Antibody substitutions against a Bacillus DUF3908 protein

An arginine in a surface loop stands out at this site, meeting both chains of the starting antibody Fv. It belongs to the target, a DUF3908 domain-containing protein from the Bacillus cereus group. All structures and binding outcomes here are computational estimates, and none has been measured.

Target sequence: MFMTYAQFVESTKKREFEEYHQFLRLQKELEELYDVEKDFVFFYPKNLFNNKELEFIIFLEDGFLIIENAKNGYRYEQFYCELVSKSLVRDDFNNSNQQLKLVFDNGKELMLNSLADSNQNWINEYASAIKELYKIILR

Starting antibody: VH: EVKLHQSGAELVNPGASVKISCKAPGYNKRLLIMEWVKQRPGHGLEWIGEIGLLFGKTNYNEKFKDKATFTADTSSNTAYMQLSSLTSDDSAVYYCAKFVGEYWGQGTTVTVSS VL: DIELTQSPSSMYASLGERVTITCKASQDVDDEVNWFQQKPGKSPKTLIYHSDNLADGVPSRFSGSGSGQDYSLIISSLEFEDMGIYYCLQTEDYPFTFGGGTKLELK

A model of the two together, with the target as the first chain:
Amino acid sequence: MFMTYAQFVESTKKREFEEYHQFLRLQKELEELYDVEKDFVFFYPKNLFNNKELEFIIFLEDGFLIIENAKNGYRYEQFYCELVSKSLVRDDFNNSNQQLKLVFDNGKELMLNSLADSNQNWINEYASAIKELYKIILR
Amino acid sequence: EVKLHQSGAELVNPGASVKISCKAPGYNKRLLIMEWVKQRPGHGLEWIGEIGLLFGKTNYNEKFKDKATFTADTSSNTAYMQLSSLTSDDSAVYYCAKFVGEYWGQGTTVTVSS
Amino acid sequence: DIELTQSPSSMYASLGERVTITCKASQDVDDEVNWFQQKPGKSPKTLIYHSDNLADGVPSRFSGSGSGQDYSLIISSLEFEDMGIYYCLQTEDYPFTFGGGTKLELK
């Protein structure tokens, strides 16, 4: 089952992540800084289930927010920008292999890759999320 | 219903080691942290530590750091706890658990002979 | 280590009564309190997680409340099958620590 922000909160309360305490603190900070029900359009937890560097991408109406690990907490970086192009690449031999490139007017590019951003247990959910983001993301 | 299956009871001599296994009967990709708990007869519950089943990270209660060693086999959803240098104080029921839901093992009784 | 003090250590209650068991932490545990029930000869069973969330399959007569250092488990109307020992557990800071338990008996 893929992970909306609300599902991320619920799974954290259930201690379904090894980084449970850190995620509780992150969620508390996000809810202090944002009206999450109003402001969060889409949640993409890059590397939540693999050993690569964790990166949360939160899509907003006027850009996106990147959250990364820092020494004693999290680094928050919000970009105010509009989508210029979106490109979806599908693998005819592996429907779970979905790649989405987003290019924004500030020169930023986001690459979402269901294979690279997940693991074998979650790749299908990440592929489905990438397809959903492609459908809903507009300039 | 019991969702975690632990290995059977152990009767051992002082100074020996035992290895307790804990396995989910089916695949569950949301069972990512395994907790280990000690309960001596007539006493309460004591947290030994935990192991991550995805990345293998461990957190030990300092009281048990030289007593217990956690390992896991992520391909089979099986966690292990080895207890070393056993003494009579180690005689207890040992549980594995995920603290949320119905994921407590049935317990493994370890009896260290005097 | 965070110390959890459960009160009472034991109690008697009649069927249909409202039962309250308390758990006081030696420091703020930020809603990271969990409640378990253990019946004689059985493994513990999770009742409440994250202070006030009812675990799946647990009857709605069970509820949790509290914040900071003070937490409670509430049984709105005691039933016969609710006999056993109740434990709180804090999961805010390592090492995780259990309360001493509350033995609940009918009568």

Numbering runs sequentially along each chain. Antibody residues are marked VH or VL, and unmarked residues are the target's. That arginine, R15, forms salt bridges with VH E35 and VH E50. Each design is compared with the parent sequence, the best so far.

Q: VH G52 (CDR-H2) grazes E18. Framework residue VL Y49 hydrogen-bonds to E10 and lies against K13 and K14, while VL T91 and VL F96 (CDR-L3) meet R15 and H21. What does VH G52→E + VL Y49→D + VL T91→Q + VL F96→E do?

A: It gives a large predicted loss, with no reliable placement of the antibody. Acids near E18 and E10 may be repelled, but the cause is unresolved.

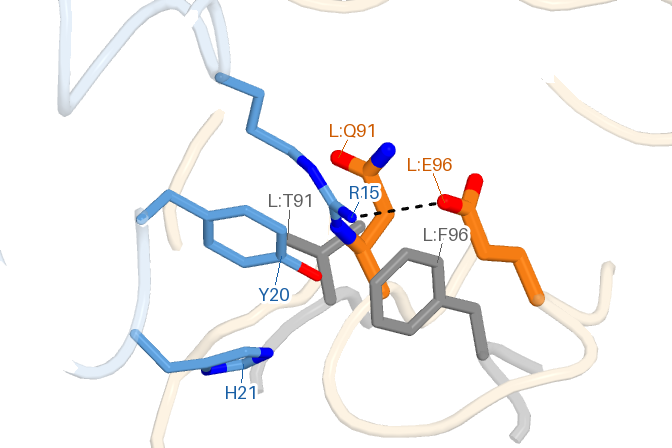
VL T91→Q + VL F96→E near R15, Y20 and H21, with old side chains gray, new ones orange and target residues blue. The close-ups each come from a single predicted structure, whose polar contacts are dashed; the text counts only contacts that most of the models share.

Q: In CDR-H1, VH Y27 hydrogen-bonds to N121 and VH L32 rests against E16. VL N53 (CDR-L2) brushes K13. How does VH Y27→H + VH L32→P + VH G52→R + VL N53→I fare?

A: It is expected to reduce affinity greatly. VH R52 pairs with E18, but both new CDR-H1 residues disengage, and VH L54 loses E18 and F49. The salt bridge may come at the cost of loop fit.

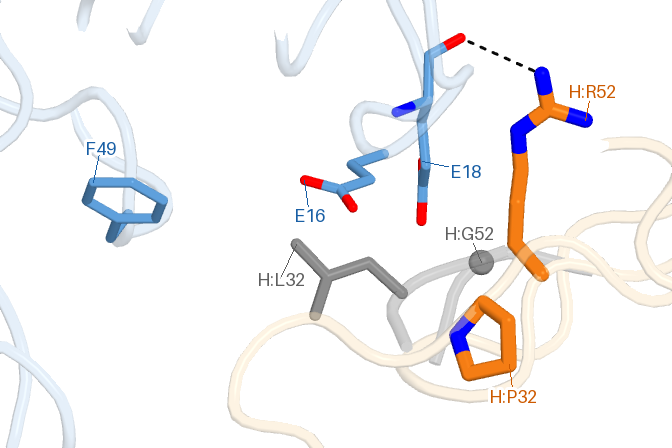
VH L32→P + VH G52→R near E16, E18 and F49.

Q: VH F55 (CDR-H2) touches E18, N50 and N51, and its backbone hydrogen-bonds to E18. What follows from VH Y27→F + VH G52→H + VH F55→W + VL F96→Y?

A: The predicted loss is large. Although the aromatic swaps look conservative, no dependable complex emerges. Added bulk in CDR-H2 is one possible cause.

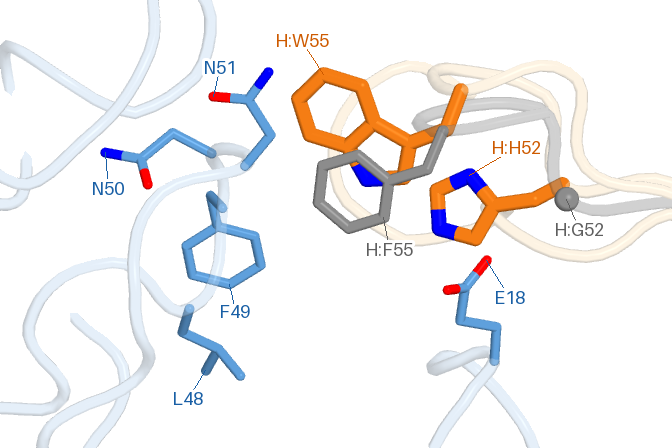
VH F55→W + VH G52→H near E18, F49, N50 and N51.

Q: VH L53 and VH G56, also in CDR-H2, only skim E18. What about VH L53→W + VH F55→L + VH G56→Y + VL Y49→R?

A: Affinity is expected to fall sharply, and the binding geometry is uncertain. Large rings could crowd the loop, and arginine could be repelled by K13 and K14.

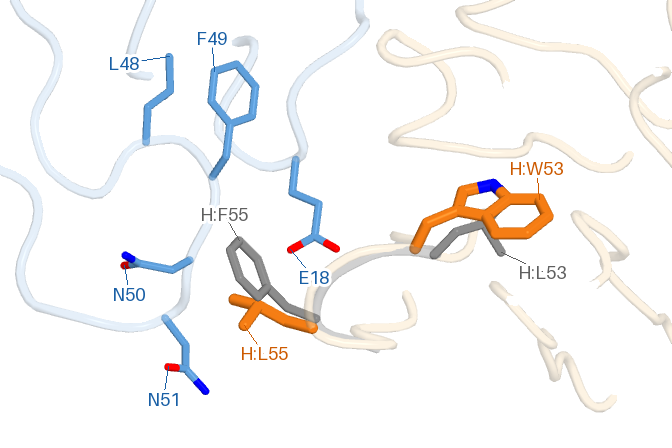
VH F55→L + VH L53→W near E18, F49, N50 and N51.

Q: VH R30 (CDR-H1) pairs with E16, hydrogen-bonds to S11 and touches W122. VL E32 (CDR-L1) meets L24, and VL Y94 (CDR-L3) meets H21. What does VH R30→Y + VL E32→D + VL Y49→Q + VL Y94→K bring?

A: It brings a large predicted loss, without a trustworthy structure. Tyrosine cannot replace arginine's charge opposite E16, which may contribute.

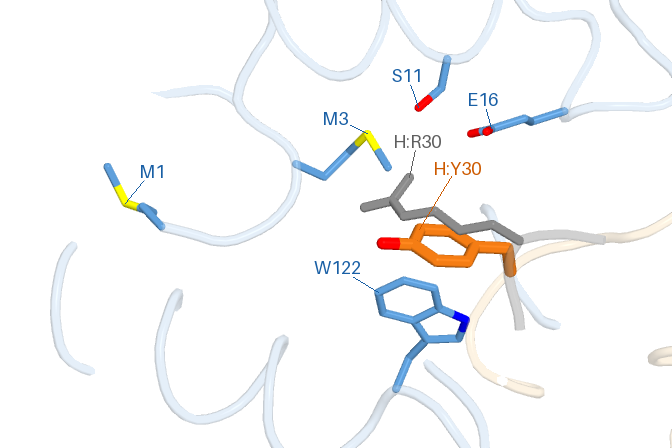
VH R30→Y near S11, E16 and W122.

Q: VH Y27 and VL Y49 hydrogen-bond to N121 and E10, respectively. How does VH Y27→N + VL Y49→E compare?

A: This design is expected to reduce affinity substantially. Neither new residue keeps a lasting contact, and the VH L54 backbone releases E18, although VL H50 gains contacts with Y20 and the K13 backbone. Glutamate is probably a poor substitute for a ring lying along lysine side chains.

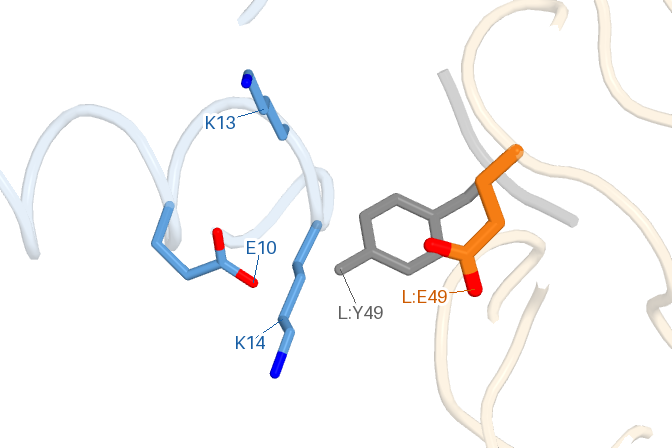
VL Y49→E near E10, K13 and K14.

Q: VH K57 (CDR-H2), like VH G52, sits at the fringe of E18. What happens with VH G52→D + VH K57→G?

A: A large loss is predicted. VH D52 puts negative charge close to E18 as the lysine's positive charge disappears, so repulsion is plausible. Several CDR-H1 contacts with N121 and F17 also go.

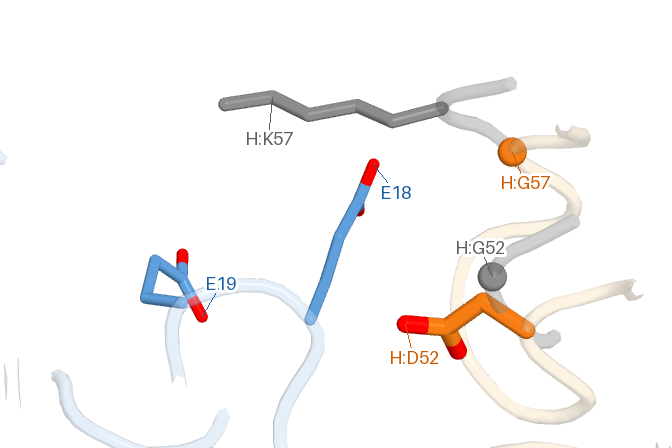
VH G52→D + VH K57→G near E18 and E19.

Q: VH F99 (CDR-H3) lightly touches R15, while VH R30 and VL Y49 engage E16 and E10. What comes of VH R30→I + VH F99→V + VL Y49→F + VL N53→D?

A: The result is a predicted loss. VL D53 gains a salt bridge to K13, but VH I30 merely rests against E16, VH V99 makes no lasting contact, and VL F49 lacks the hydroxyl for E10. The lost polar bonds probably outweigh the new pair.

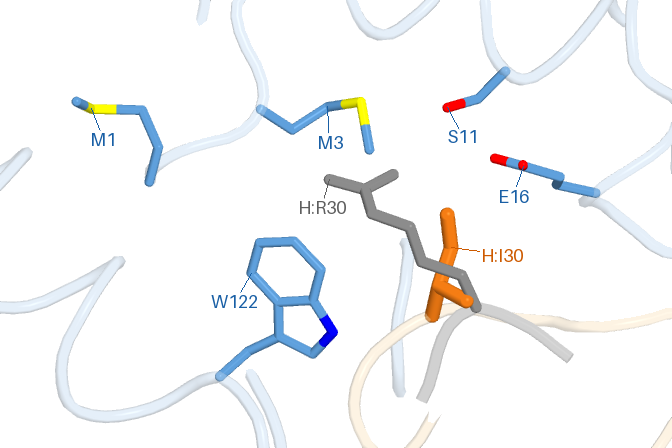
VH R30→I near S11, E16 and W122.

Q: In CDR-H1, VH N28 has no regular partner and VH I33 touches F17 and E18. VH F55 also meets E18, and the VL E92 backbone (CDR-L3) hydrogen-bonds to H21. What does VH N28→D + VH I33→V + VH F55→K + VL E92→R do?

A: It is expected to enhance affinity and becomes the parent sequence. VH K55 keeps the E18 contacts and adds a salt bridge to E19, while the other substituted positions contact what they did before. The VH K57 backbone now bonds to E18, and VH E50 reaches Y20. Lysine plausibly suits this acidic stretch, though its contribution is not isolated.

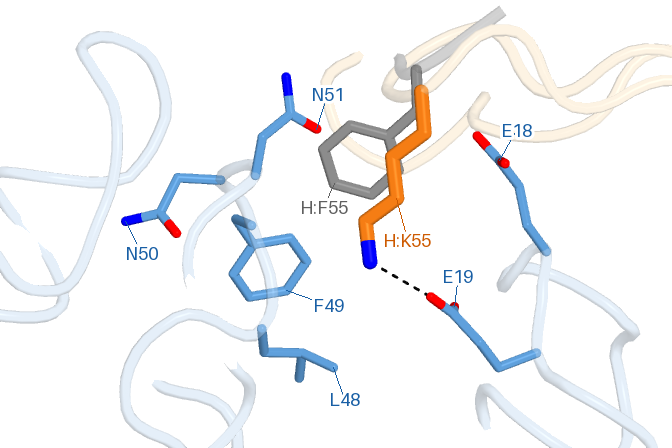
VH F55→K near E18, E19, N50 and N51.

Q: VL E32 now pairs with R15, hydrogen-bonds to H21 and touches L24, while VH Y27 bonds to N121. How does VH Y27→M + VL E32→L fare?

A: Predicted affinity is about unchanged, so the parent sequence stays. VH M27 leaves N121, and VL L32 retains only L24. Either the lost bonds matter little, or new contacts from VH L32 to F17 and VL T91 to Y20 compensate.

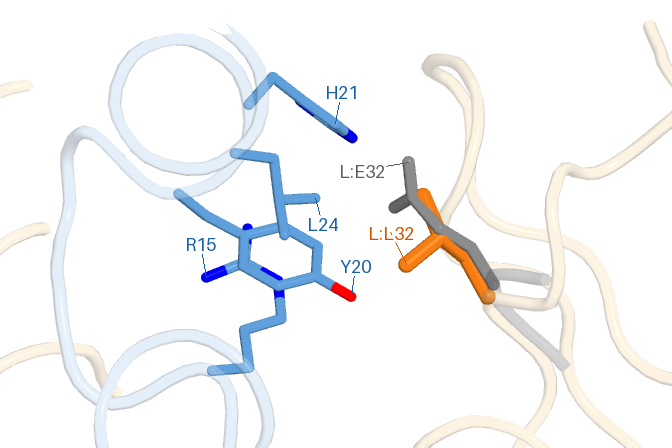
VL E32→L near R15, H21 and L24.

Q: VH V100 (CDR-H3) lies against K14. VL T91 hydrogen-bonds to R15 and, through its backbone, to H21. What about VH V100→G + VL T91→S?

A: This is a predicted gain, and both substitutions enter the parent sequence. VH G100 only grazes K14. VL S91 keeps the H21 bond and still touches R15 without hydrogen-bonding to it, and some Y20 contacts vanish. The contacts do not explain the gain, though smaller residues might ease crowding.

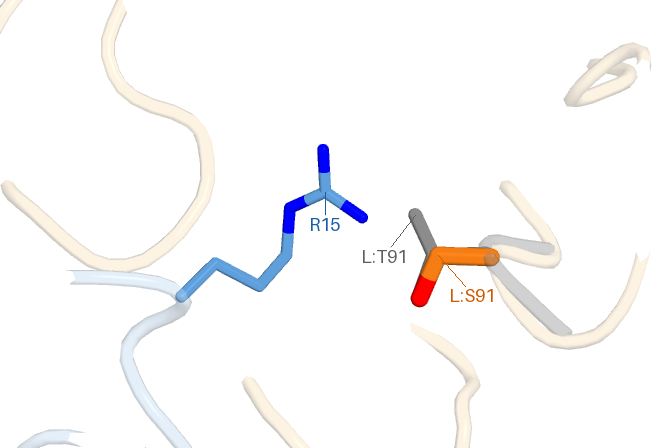
VL T91→S beside R15.

Q: VH E50 (CDR-H2) pairs with R15, the VH L54 and VH K57 backbones bond to E18, and VL N53 skims E10 and K13. What follows from VH E50→G + VH L54→I + VH K57→L + VL N53→T?

A: Affinity is expected to decline. The backbone bonds survive and VH I54 touches F49 and N50, but VH G50 and VL T53 disengage. Losing the R15 salt bridge is a likely contributor.

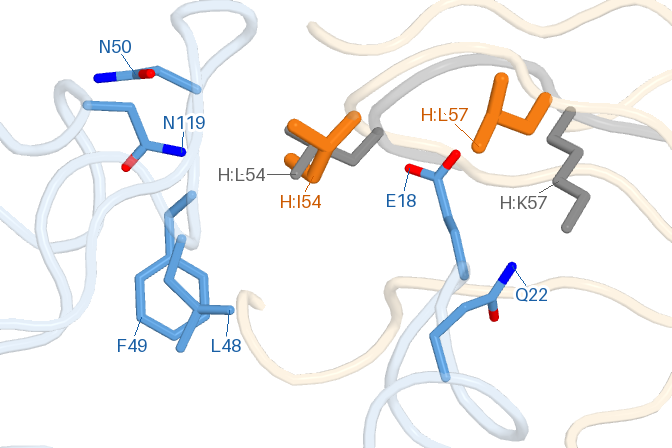
VH L54→I + VH K57→L near E18, F49 and N50.

Q: VH L32 now rests against F49, and VH G101 (CDR-H3) has no stable partner. What does VH L32→S + VH G101→I do?

A: It gives a predicted loss. VH S32 trades F49 for a hydrogen bond to the E16 backbone, and VH I101 adds no contact. VH K98 loses its E16 salt bridge and VL S91 leaves R15, suggesting a disturbed fit around the target loop.

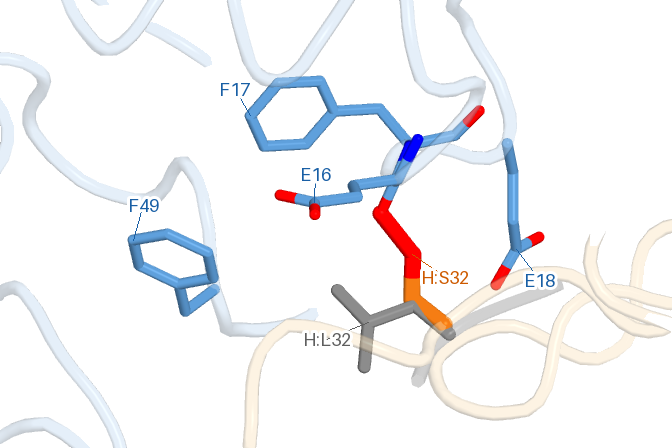
VH L32→S near E16, F17 and F49.

Q: VH K29 (CDR-H1) pairs with E125 and meets N121 and W122. VH G52 and VH K57 flank E18, and VH F99 lies against R15. How does VH K29→N + VH G52→R + VH K57→H + VH F99→Y compare?

A: It is expected to reduce affinity markedly. VH R52 bonds to the E18 backbone and VH Y99 keeps R15, but VH N29 and VH H57 disengage, and CDR-H1 loses contacts with S11, F17 and F49. Asparagine's lack of reach and charge may combine with crowding at VH position 52.

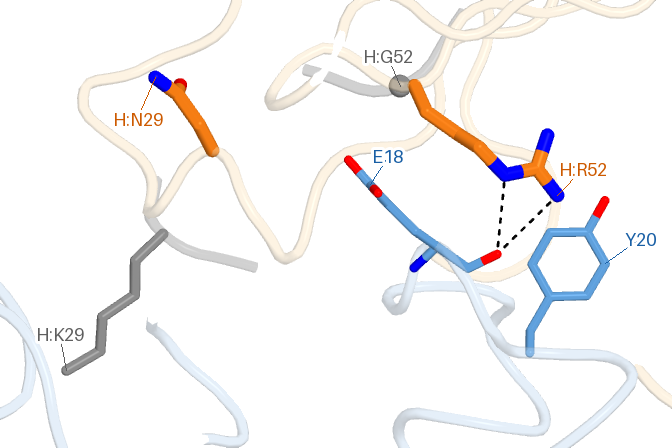
VH K29→N + VH G52→R with target E18 and Y20, the old antibody overlaid on the new pose.

Q: VH L32 touches F49, VH G52 grazes E18, and VL E32 and the VL R92 backbone bond to H21. What comes of VH L32→V + VH G52→N + VL E32→Q + VL R92→T?

A: A large predicted loss results. The VL bonds persist, but VH V32 leaves F49. VH N52 and VH K57 form side-chain interactions with E18, while the VH L54 and VH K55 backbones release it. A side chain at VH position 52 may displace that backbone grip.

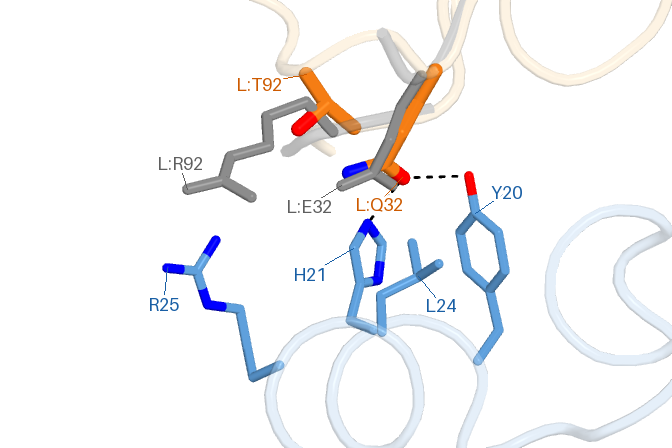
VL E32→Q + VL R92→T near Y20, H21 and L24.

The best design carries VH N28→D + VH I33→V + VH F55→K + VH V100→G + VL T91→S + VL E92→R. It shows a large predicted gain over the start, with a confidently modelled interface.

Final antibody: VH: EVKLHQSGAELVNPGASVKISCKAPGYDKRLLVMEWVKQRPGHGLEWIGEIGLLKGKTNYNEKFKDKATFTADTSSNTAYMQLSSLTSDDSAVYYCAKFGGEYWGQGTTVTVSS VL: DIELTQSPSSMYASLGERVTITCKASQDVDDEVNWFQQKPGKSPKTLIYHSDNLADGVPSRFSGSGSGQDYSLIISSLEFEDMGIYYCLQSRDYPFTFGGGTKLELK

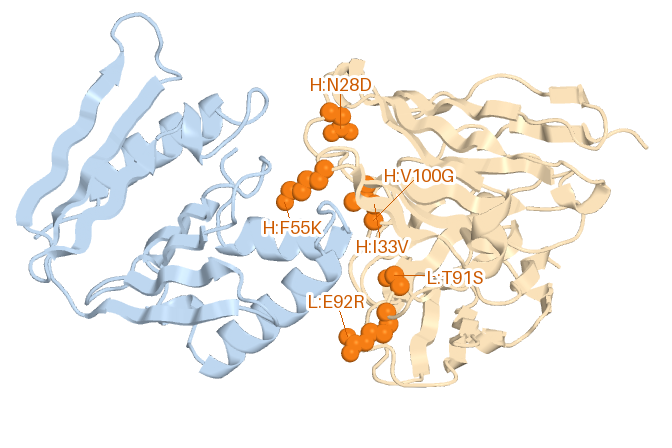
The whole final complex, with the target pale blue, the antibody pale orange and side chains that differ from the start as orange spheres.

The predictions favor matching the target loop's charges: acidic VH E35 and VH E50 for R15, basic VH R30 and VH K98 for E16, and VH K55 for E19. Long, basic VH K29 reaches E125, and acidic VL D30 meets K28. Hydrophobic VH L32, VH V33 and VH L54 cover F17 and F49. Aromatic VL Y49 spans E10, K13 and K14, while VL Y94 and VL F96 meet H21. Small VH G100 and VL S91 are favored as a pair.

The predictions also favor keeping glycine at VH position 52 and letting the CDR-H2 backbone hold E18. Every design replacing that glycine, VH L32 or VL Y49 shows a predicted loss, though always alongside other substitutions. Acid or bulk beside E18 looks best avoided, as does adding a contact at the expense of those already around it.